# Reshaping a nanobody against a translation elongation factor-like protein

The target, from unclassified Candidatus Peregrinibacteria: MKTCGVCEGYFDKIEVAIIKLTGTLKVGERIIFEKIDGLFEQKVESMQINRKDVKRAKAGSDIGLKVAMKPNVGTTVYKVIQ

The starting nanobody: QVQLQESGGGLVQPGGSLRLSCAASGSSFSIPIMGWYRQAPGKQRELVAAITRDGQTLYADSVKGRFTISRDNAKNTVYLQMNSLKPEDTAVYYCTAQGSSSRRFYWGQGTQVTVSS

Co-folded model of the target and the binder:
Amino acid sequence: MKTCGVCEGYFDKIEVAIIKLTGTLKVGERIIFEKIDGLFEQKVESMQINRKDVKRAKAGSDIGLKVAMKPNVGTTVYKVIQ
Amino acid sequence: QVQLQESGGGLVQPGGSLRLSCAASGSSFSIPIMGWYRQAPGKQRELVAAITRDGQTLYADSVKGRFTISRDNAKNTVYLQMNSLKPEDTAVYYCTAQGSSSRRFYWGQGTQVTVSS
């Protein structure tokens, strides 16, 4: 696994985490992050930059990431390597 | 429903080794991620190590180079080889697993590891 970002915030009504990317991320990749009661792995199903859907994003981007579970704010997001 | 059963804890001298095991039962599906957390008295529980179904690993900085996580997918079993143990590693160690078809997370009952001279 590689680090790919840090969770900076979360909007609970729309289930979107705000991630500052430190590596490239693409739709279809798998990510891992810590939530309140353990590690959670999910597939990236959608992500946005400036409220527009994107299929990939580079390091340095702030993205909105649809998540199934709330990440701990400040936690590292990891990418499963494929 | 997934049940997790830890084993392998005990008392060991500093510099010693232990191997923890955790078998998951009650699931016909491969578990996406398994791992170990620990909690020392008066401290918050912390992630120790995790391993994905395809064998990718994550370690806490405090255990890198000393601990090795592995899994046997045929047995749904995760292992933690703990080498060069320090008194600071003393804690209850909990096996954890993510359910593949639910948002549930499963925890074992814990196994005590005590490192004392």
């Amino acid at each position: 696994m590689k680090t790919c970002g840090v969770c900076e915030g979360y909007f609970d009504k729309i289930e979107v985490a705000i991630i500052k990317l430190t590596g490239t991320l693409k739709v279809g990749e798998r990510i891992i992050f810590e939530k309140i009661d353990g590690l959670f792995e999910q597939k990236v199903e959608s992500m946005q930059i400036n409220r527009k859907d994107v299929k990939r994003a580079k390091a340095g981007s702030d993205i909105g990431l649809k998540v199934a579970m709330k990440p701990n704010v400040g936690t590292t997001v990891y990418k499963v390597i494929q | 429903q997934v049940q997790l059963q830890e084993s392998g804890g005990g008392l060991v001298q500093p510099g010693g080794s232990l191997r923890l095991s955790c078998a998951a039962s009650g699931s016909s599906f491969s578990i996406p991620i398994m791992g170990w957390y620990r909690q020392a008295p008066g401290k918050q529980r912390e992630l120790v190590a995790a391993i994905t179904r395809d064998g990718q690993t994550l370690y806490a900085d405090s255990v890198k180079g000393r601990f090795t996580i592995s899994r046997d997918n045929a047995k749904n079993t995760v292992y933690l080889q703990m080498n060069s143990l320090k008194p600071e590693d003393t804690a209850v160690y909990y096996c954890t697993a993510q359910g593949s078809s639910s948002r549930r997370f499963y925890w074992g009952q814990g196994t005590q590891v005590t490192v004392s001279s």

The target site combines strand residues Ile32, Glu34, Lys35, Gly38 through Glu41 and Tyr78 with loop residues Met1, Asp37, Met69, Val80 and Ile81. The nanobody meets it with its framework and three binding loops, CDR1 to CDR3. Numbering is sequential along each chain.

Every structure and binding effect here is computed, not measured. Each mutant is built on and compared with the running best, initially the starting nanobody.

## Thr52Arg + Gln56Met + Arg103Ile

What happens when CDR2 gains arginine and methionine while CDR3 gains isoleucine? The mutant underperforms badly in silico. Originally, Thr52 rests against target Met1, Gln56 hydrogen-bonds to the target backbone at Met1 and Ile81, and Arg103 does so at Ala68. Methionine and isoleucine cannot replace those bonds, but the mutant's placement is too uncertain to assign blame.

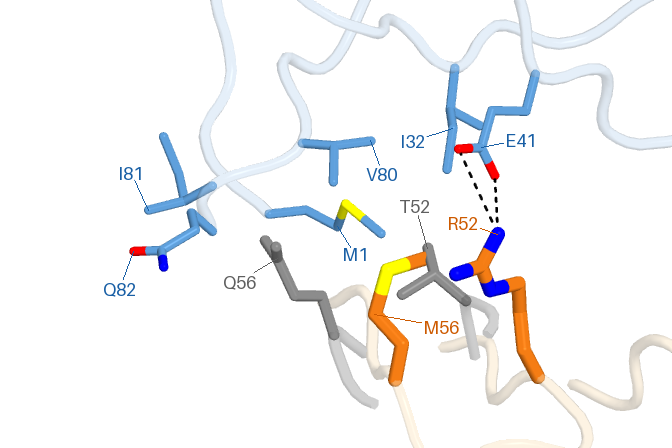
Gln56Met and Thr52Arg, with old side chains gray and new ones orange, near target Met1, Val80 and Ile81 in blue. Throughout, dashed lines are the polar contacts of just the one model drawn; the discussion ignores those that don't recur across predictions.

## Thr57Val + Leu58Ser + Phe105Trp

Do valine and serine in CDR2 combine well with a larger CDR3 ring? In silico, they underperform. Leu58 normally lies against target Tyr78 and Phe105 against target Asp37 and Leu39, while Thr57 grazes target Met1. The replacements' contacts cannot be reliably modelled.

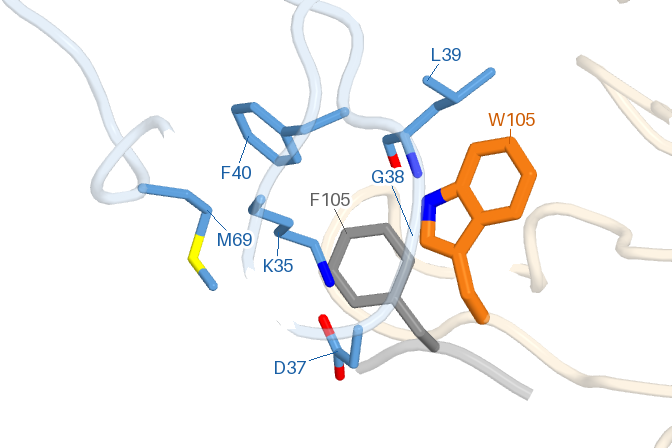
Phe105Trp beside target Asp37, Gly38 and Leu39.

## Ser30Asp + Ile33Val + Arg103Tyr

How do aspartate and valine in CDR1 fare alongside a CDR3 tyrosine? They roughly tie the running best in silico and are not kept. Position 30 has no stable partner either way. Val33 retains target Ile32 but exchanges Leu39 for Glu41. Tyr103 loses the backbone bond to target Ala68, yet still touches Ala68 and Met69 and adds Phe40. Gains and losses may balance.

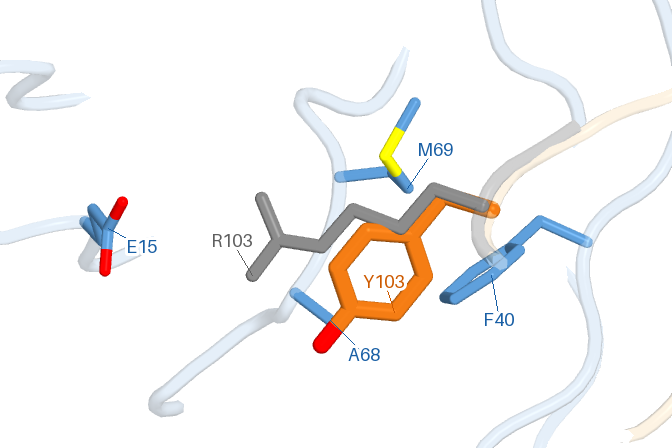
Arg103Tyr with target Phe40, Ala68 and Met69.

## Asp54Glu + Thr57Val + Leu58Phe

What if CDR2 lengthens an acid, drops a hydroxyl and gains a ring? This combination greatly underperforms in silico. Asp54 only skims target Val80 and Ile81, as Thr57 does Met1. Leu58's firmer contact with target Tyr78 makes that substitution a suspect, though no dependable model confirms it.

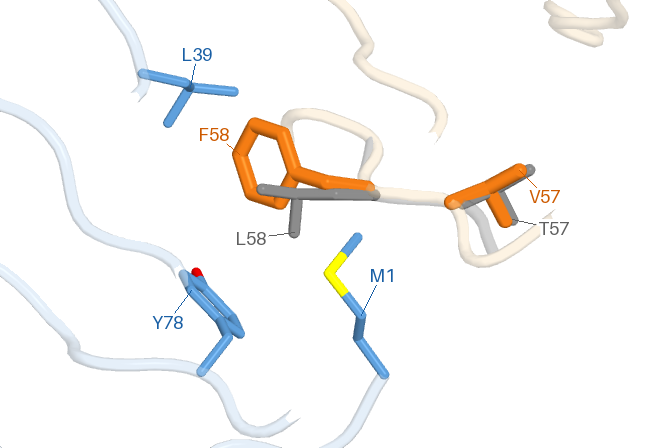
Leu58Phe and Thr57Val, overlaid on the earlier design's pose, near target Met1 and Tyr78.

## Ile33Pro

Does proline suit this CDR1 position? It underperforms in silico, leaving the complex uncertain. Ile33 covers the target's hydrophobic Ile32 and Leu39. Proline reaches less far and constrains the backbone, either of which could disturb that fit.

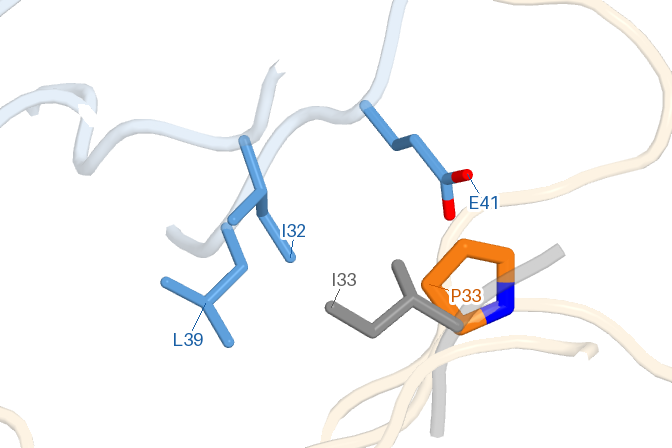
Ile33Pro facing target Ile32, Leu39 and Glu41.

## Leu58Ser

What does this CDR2 serine do alone? The mutant underperforms in silico. Its position on the target is unclear, but a small polar side chain probably cannot replace leucine's hydrophobic surface against target Tyr78.

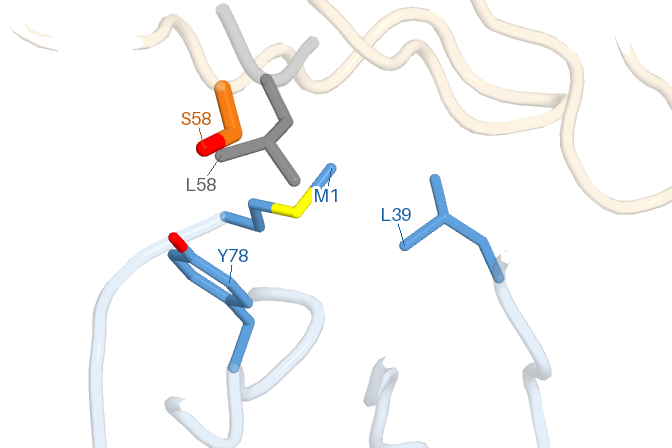
Leu58Ser near target Met1, Leu39 and Tyr78.

## Arg103Tyr

How does the CDR3 tyrosine fare by itself? Performance in silico is about unchanged, and arginine stays. Tyr103 keeps target Met69 but releases Ala68. Elsewhere, binder Ile33 gains target Glu41, and framework Tyr37 loses its bond to the target's Leu39 backbone. Arginine's hydrogen bond appears dispensable.

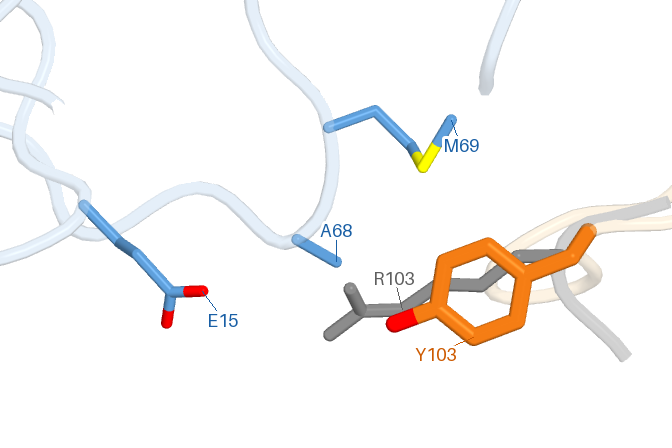
Arg103Tyr alongside target Glu15, Ala68 and Met69.

## Thr52Glu

Can this CDR2 position take a negative charge? Glutamate underperforms by a wide margin in silico. Threonine contacts target Met1, and burying a carboxylate there would mean shedding water at a cost. That explanation is tentative, since the new contacts are unresolved.

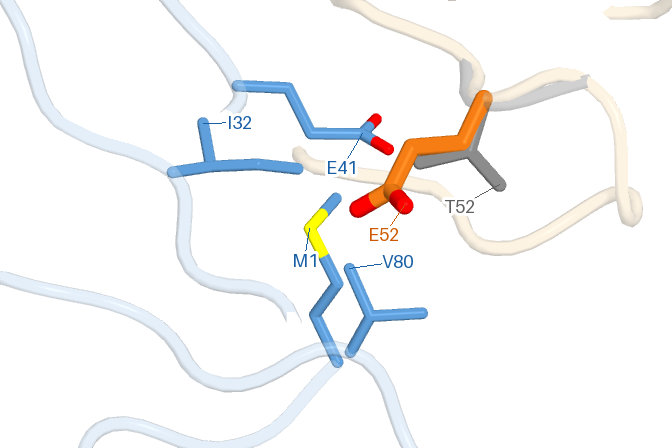
Thr52Glu, superimposed on the earlier design's pose, with target Met1, Ile32, Glu41 and Val80.

## Pro32Val + Leu58Phe + Phe105Tyr

What comes of one substitution in each loop? The result underperforms severely in silico, with no trustworthy arrangement. Pro32 merely brushes target Glu41 but may shape CDR1. The other substitutions put a ring where leucine met target Tyr78, and add a hydroxyl to the ring that met target Asp37 and Leu39. Their effects cannot be separated.

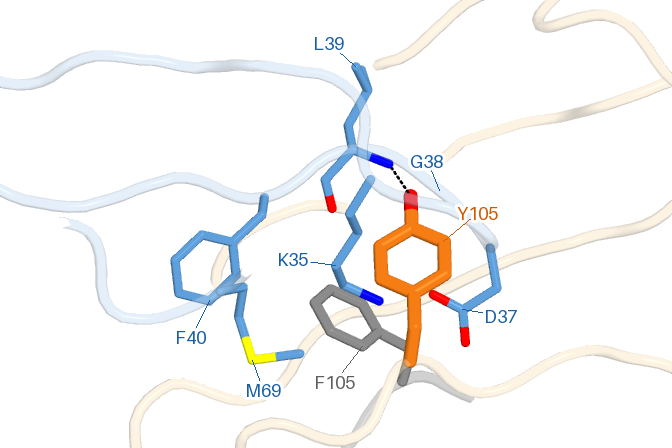
Phe105Tyr near target Lys35, Asp37 and Leu39.

## Gln56Tyr + Thr57Ile + Gln98Trp

Is extra bulk useful in CDR2 and CDR3? In silico, the mutant underperforms heavily. Both glutamines bond to target backbone, Gln56 at Met1 and Ile81 and Gln98 at Glu41, whereas Thr57 is peripheral. Rings may break those bonds or crowd the interface, but their placement is unreliable.

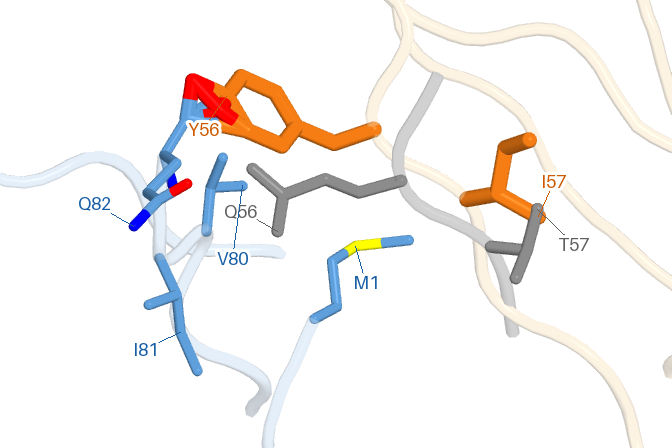
Gln56Tyr and Thr57Ile beside target Met1, Val80 and Ile81.

## Thr52Ile + Gln98Met + Arg103Gly

What about isoleucine in CDR2, with methionine and glycine in CDR3? This mutant strongly outperforms in silico and becomes the running best. Ile52 keeps target Met1 and adds Val80, while binder Thr57 gains a backbone-to-backbone hydrogen bond with Met1. Met98 stays against target Phe40 without glutamine's bond to Glu41.

Gly103 gives up target Ala68 and Met69, only grazing Lys35 and Phe40, and binder Tyr37 loses target Gly38 and Leu39. Better hydrophobic fit may outweigh these losses, though no single substitution can take the credit.

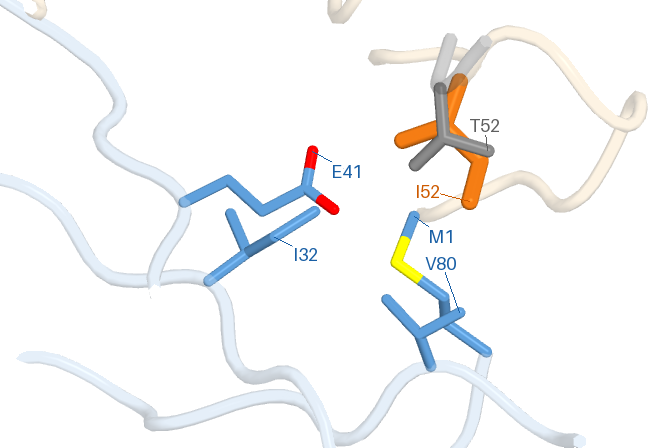
Thr52Ile with target Met1, Ile32 and Val80.

## Gln56Trp

Does tryptophan fit this CDR2 position? It underperforms sharply in silico. Gln56 lies against target Met1, Val80 and Ile81 and bonds to the backbone of Met1 and Ile81. A rigid indole probably cannot copy that geometry, although its own contacts remain uncertain.

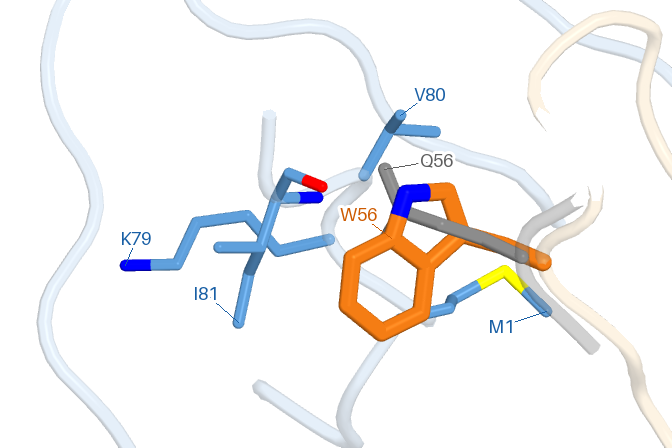
Gln56Trp near target Met1, Val80 and Ile81.

## Ala50Tyr

What happens when a CDR2 alanine grows into tyrosine? The mutant greatly underperforms in silico and cannot be placed with confidence. Ala50 only just reaches target Leu39, but light contact need not mean spare room: a ring may crowd the interface.

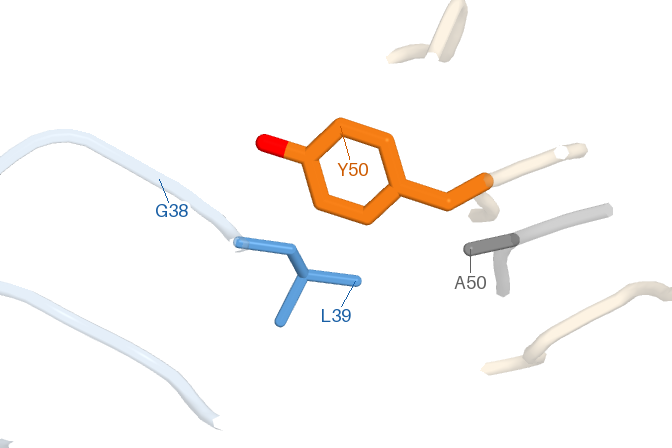
Ala50Tyr beside target Gly38 and Leu39.

## Gln56Ser

Can a small polar residue serve at position 56? Serine underperforms by a large margin in silico. No reliable complex emerges, but its hydroxyl is probably too short to reach the target backbone at Met1 and Ile81 as glutamine does.

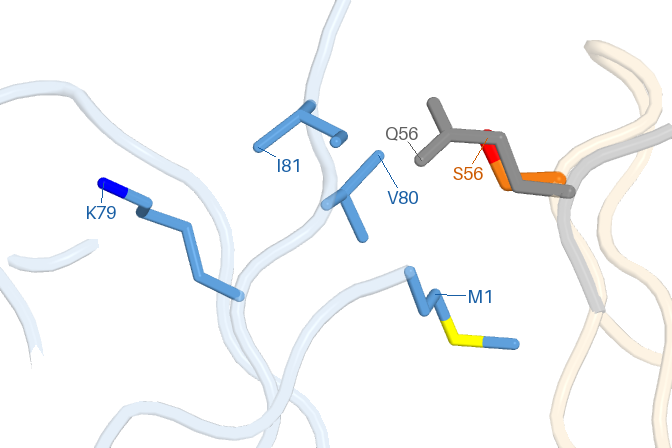
Gln56Ser facing target Met1, Val80 and Ile81.

## Leu58Asn

How does a polar residue of similar size compare with this CDR2 leucine? In silico, asparagine underperforms badly. Leu58 now contacts both Met1 and Tyr78 of the target. Though the mutant's geometry is unsettled, the result, like serine's, suggests a need for hydrophobic surface.

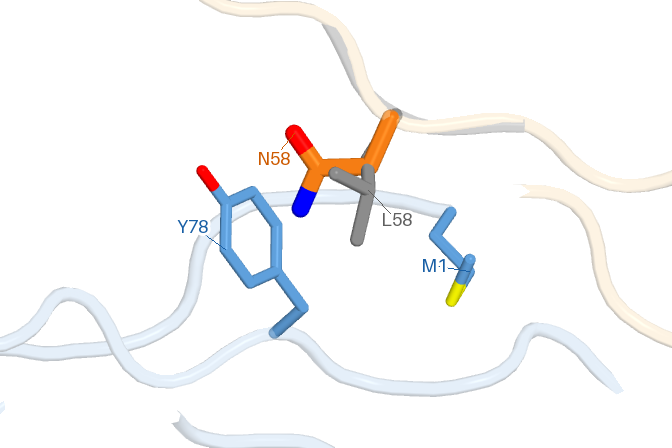
Leu58Asn, laid over the earlier design's pose, with target Met1 and Tyr78.

## Gln56Asn

What if position 56 keeps its amide on a shorter chain? The mutant underperforms severely in silico. Asn56 touches target Met1 and Val80 and retains the Ile81 backbone bond, but loses the Met1 bond and the packing against Ile81. Binder Ile52 also loses Met1, while Gly103's backbone gains a bond to target Lys35. Glutamine's reach seems to matter alongside its chemistry.

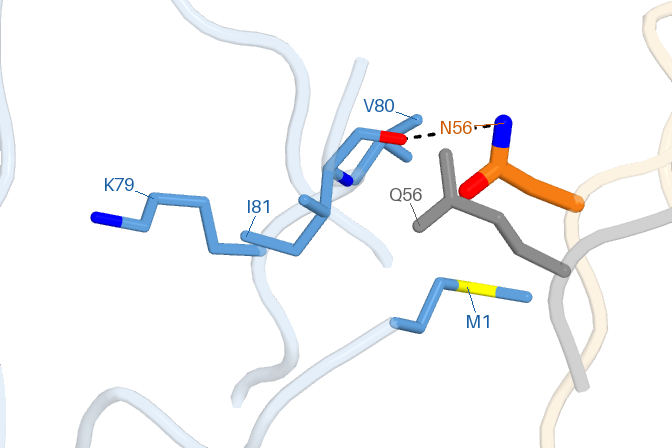
Gln56Asn alongside target Met1, Val80 and Ile81.

## Ile33Leu + Gly103Asp + Phe105Gln

Does a CDR1 leucine pair well with a more polar CDR3? Together they underperform heavily in silico. Leu33 keeps target Leu39 but loses Ile32, and Asp103 merely skims target Met69. Where Phe105 covered target Asp37, Gly38 and Leu39, glutamine retains only Gly38. Thinner packing in both loops is a plausible cause.

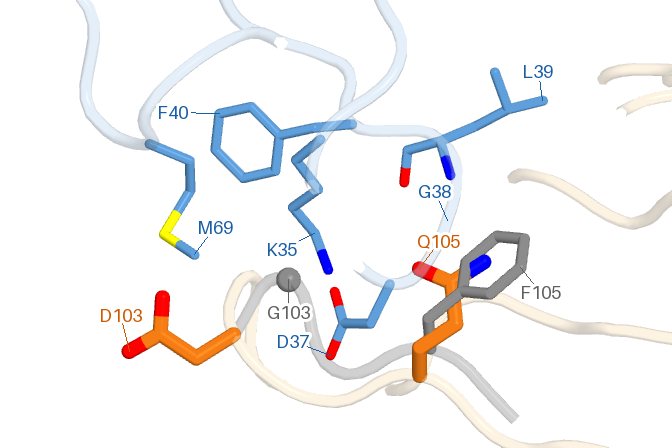
Phe105Gln and Gly103Asp near target Asp37, Gly38, Leu39 and Met69.

## Phe105Asn

What follows when asparagine replaces this CDR3 ring? The mutant outperforms by a wide margin in silico and becomes the running best. Asn105 still contacts target Asp37 and Gly38, and adds hydrogen bonds to target Lys35 and the Leu39 backbone. Its short amide apparently satisfies polar groups that phenylalanine cannot. Glutamine made neither bond, perhaps because of its length or its accompanying substitutions.

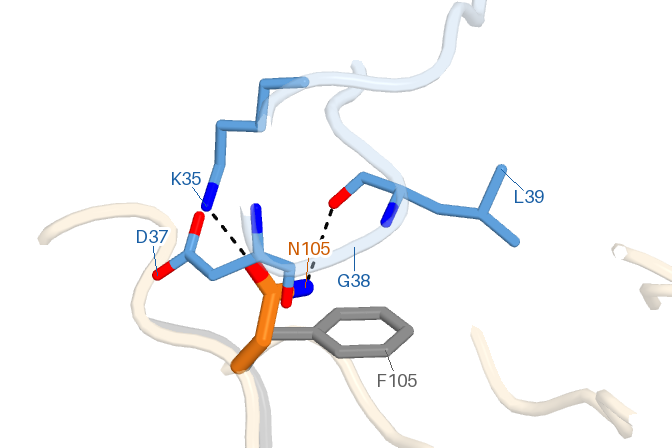
Phe105Asn with target Lys35, Asp37, Gly38 and Leu39.

## Ile33Val

Does trimming one carbon from this CDR1 residue matter? Valine runs about level in silico, so isoleucine stays. Val33 holds target Leu39 and trades Ile32 for Glu41, suggesting that either branched side chain can serve.

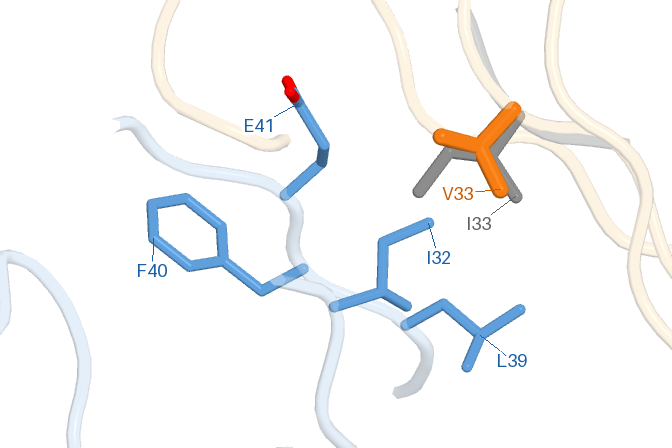
Ile33Val beside target Ile32, Leu39 and Glu41.

## Thr52Ile + Gln98Met + Arg103Gly + Phe105Asn

The overall best carries these four substitutions. It far outperforms the starting nanobody in silico, and its interface is predicted with confidence.

Its sequence: QVQLQESGGGLVQPGGSLRLSCAASGSSFSIPIMGWYRQAPGKQRELVAAIIRDGQTLYADSVKGRFTISRDNAKNTVYLQMNSLKPEDTAVYYCTAMGSSSGRNYWGQGTQVTVSS

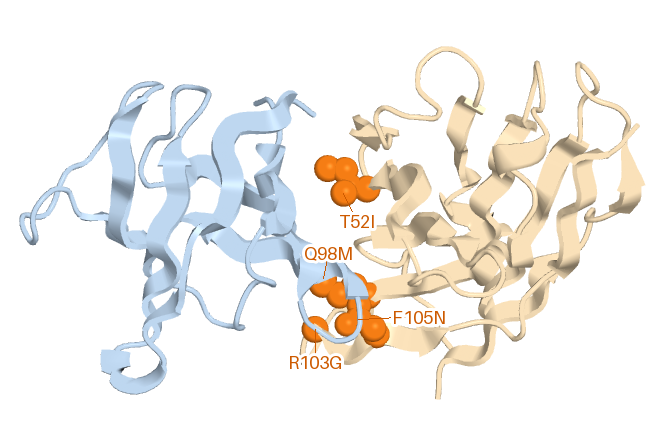
The final complex, with the target pale blue, the binder pale orange and side chains that differ from the start as orange spheres.

## What this target wants from a binder

In CDR2, the predictions favor glutamine at 56, reaching the target's Ile81 backbone, and leucine at 58, against target Met1 and Tyr78. In CDR3, they favor asparagine at 105, bonding to target Lys35 and the Leu39 backbone.

Ile52, Met98 and Gly103 are favored as a set, supplying hydrophobic contact with target Met1, Val80 and Phe40. Position 33 accepts isoleucine or valine. Framework Tyr37, Leu47 and Trp107 engage target Glu34, Leu39 and Asp37, though alternatives there are untested.

The predictions argue against proline at 33, tyrosine at 50, glutamate at 52, small polar residues at 58, and either shorter or bulkier replacements for Gln56.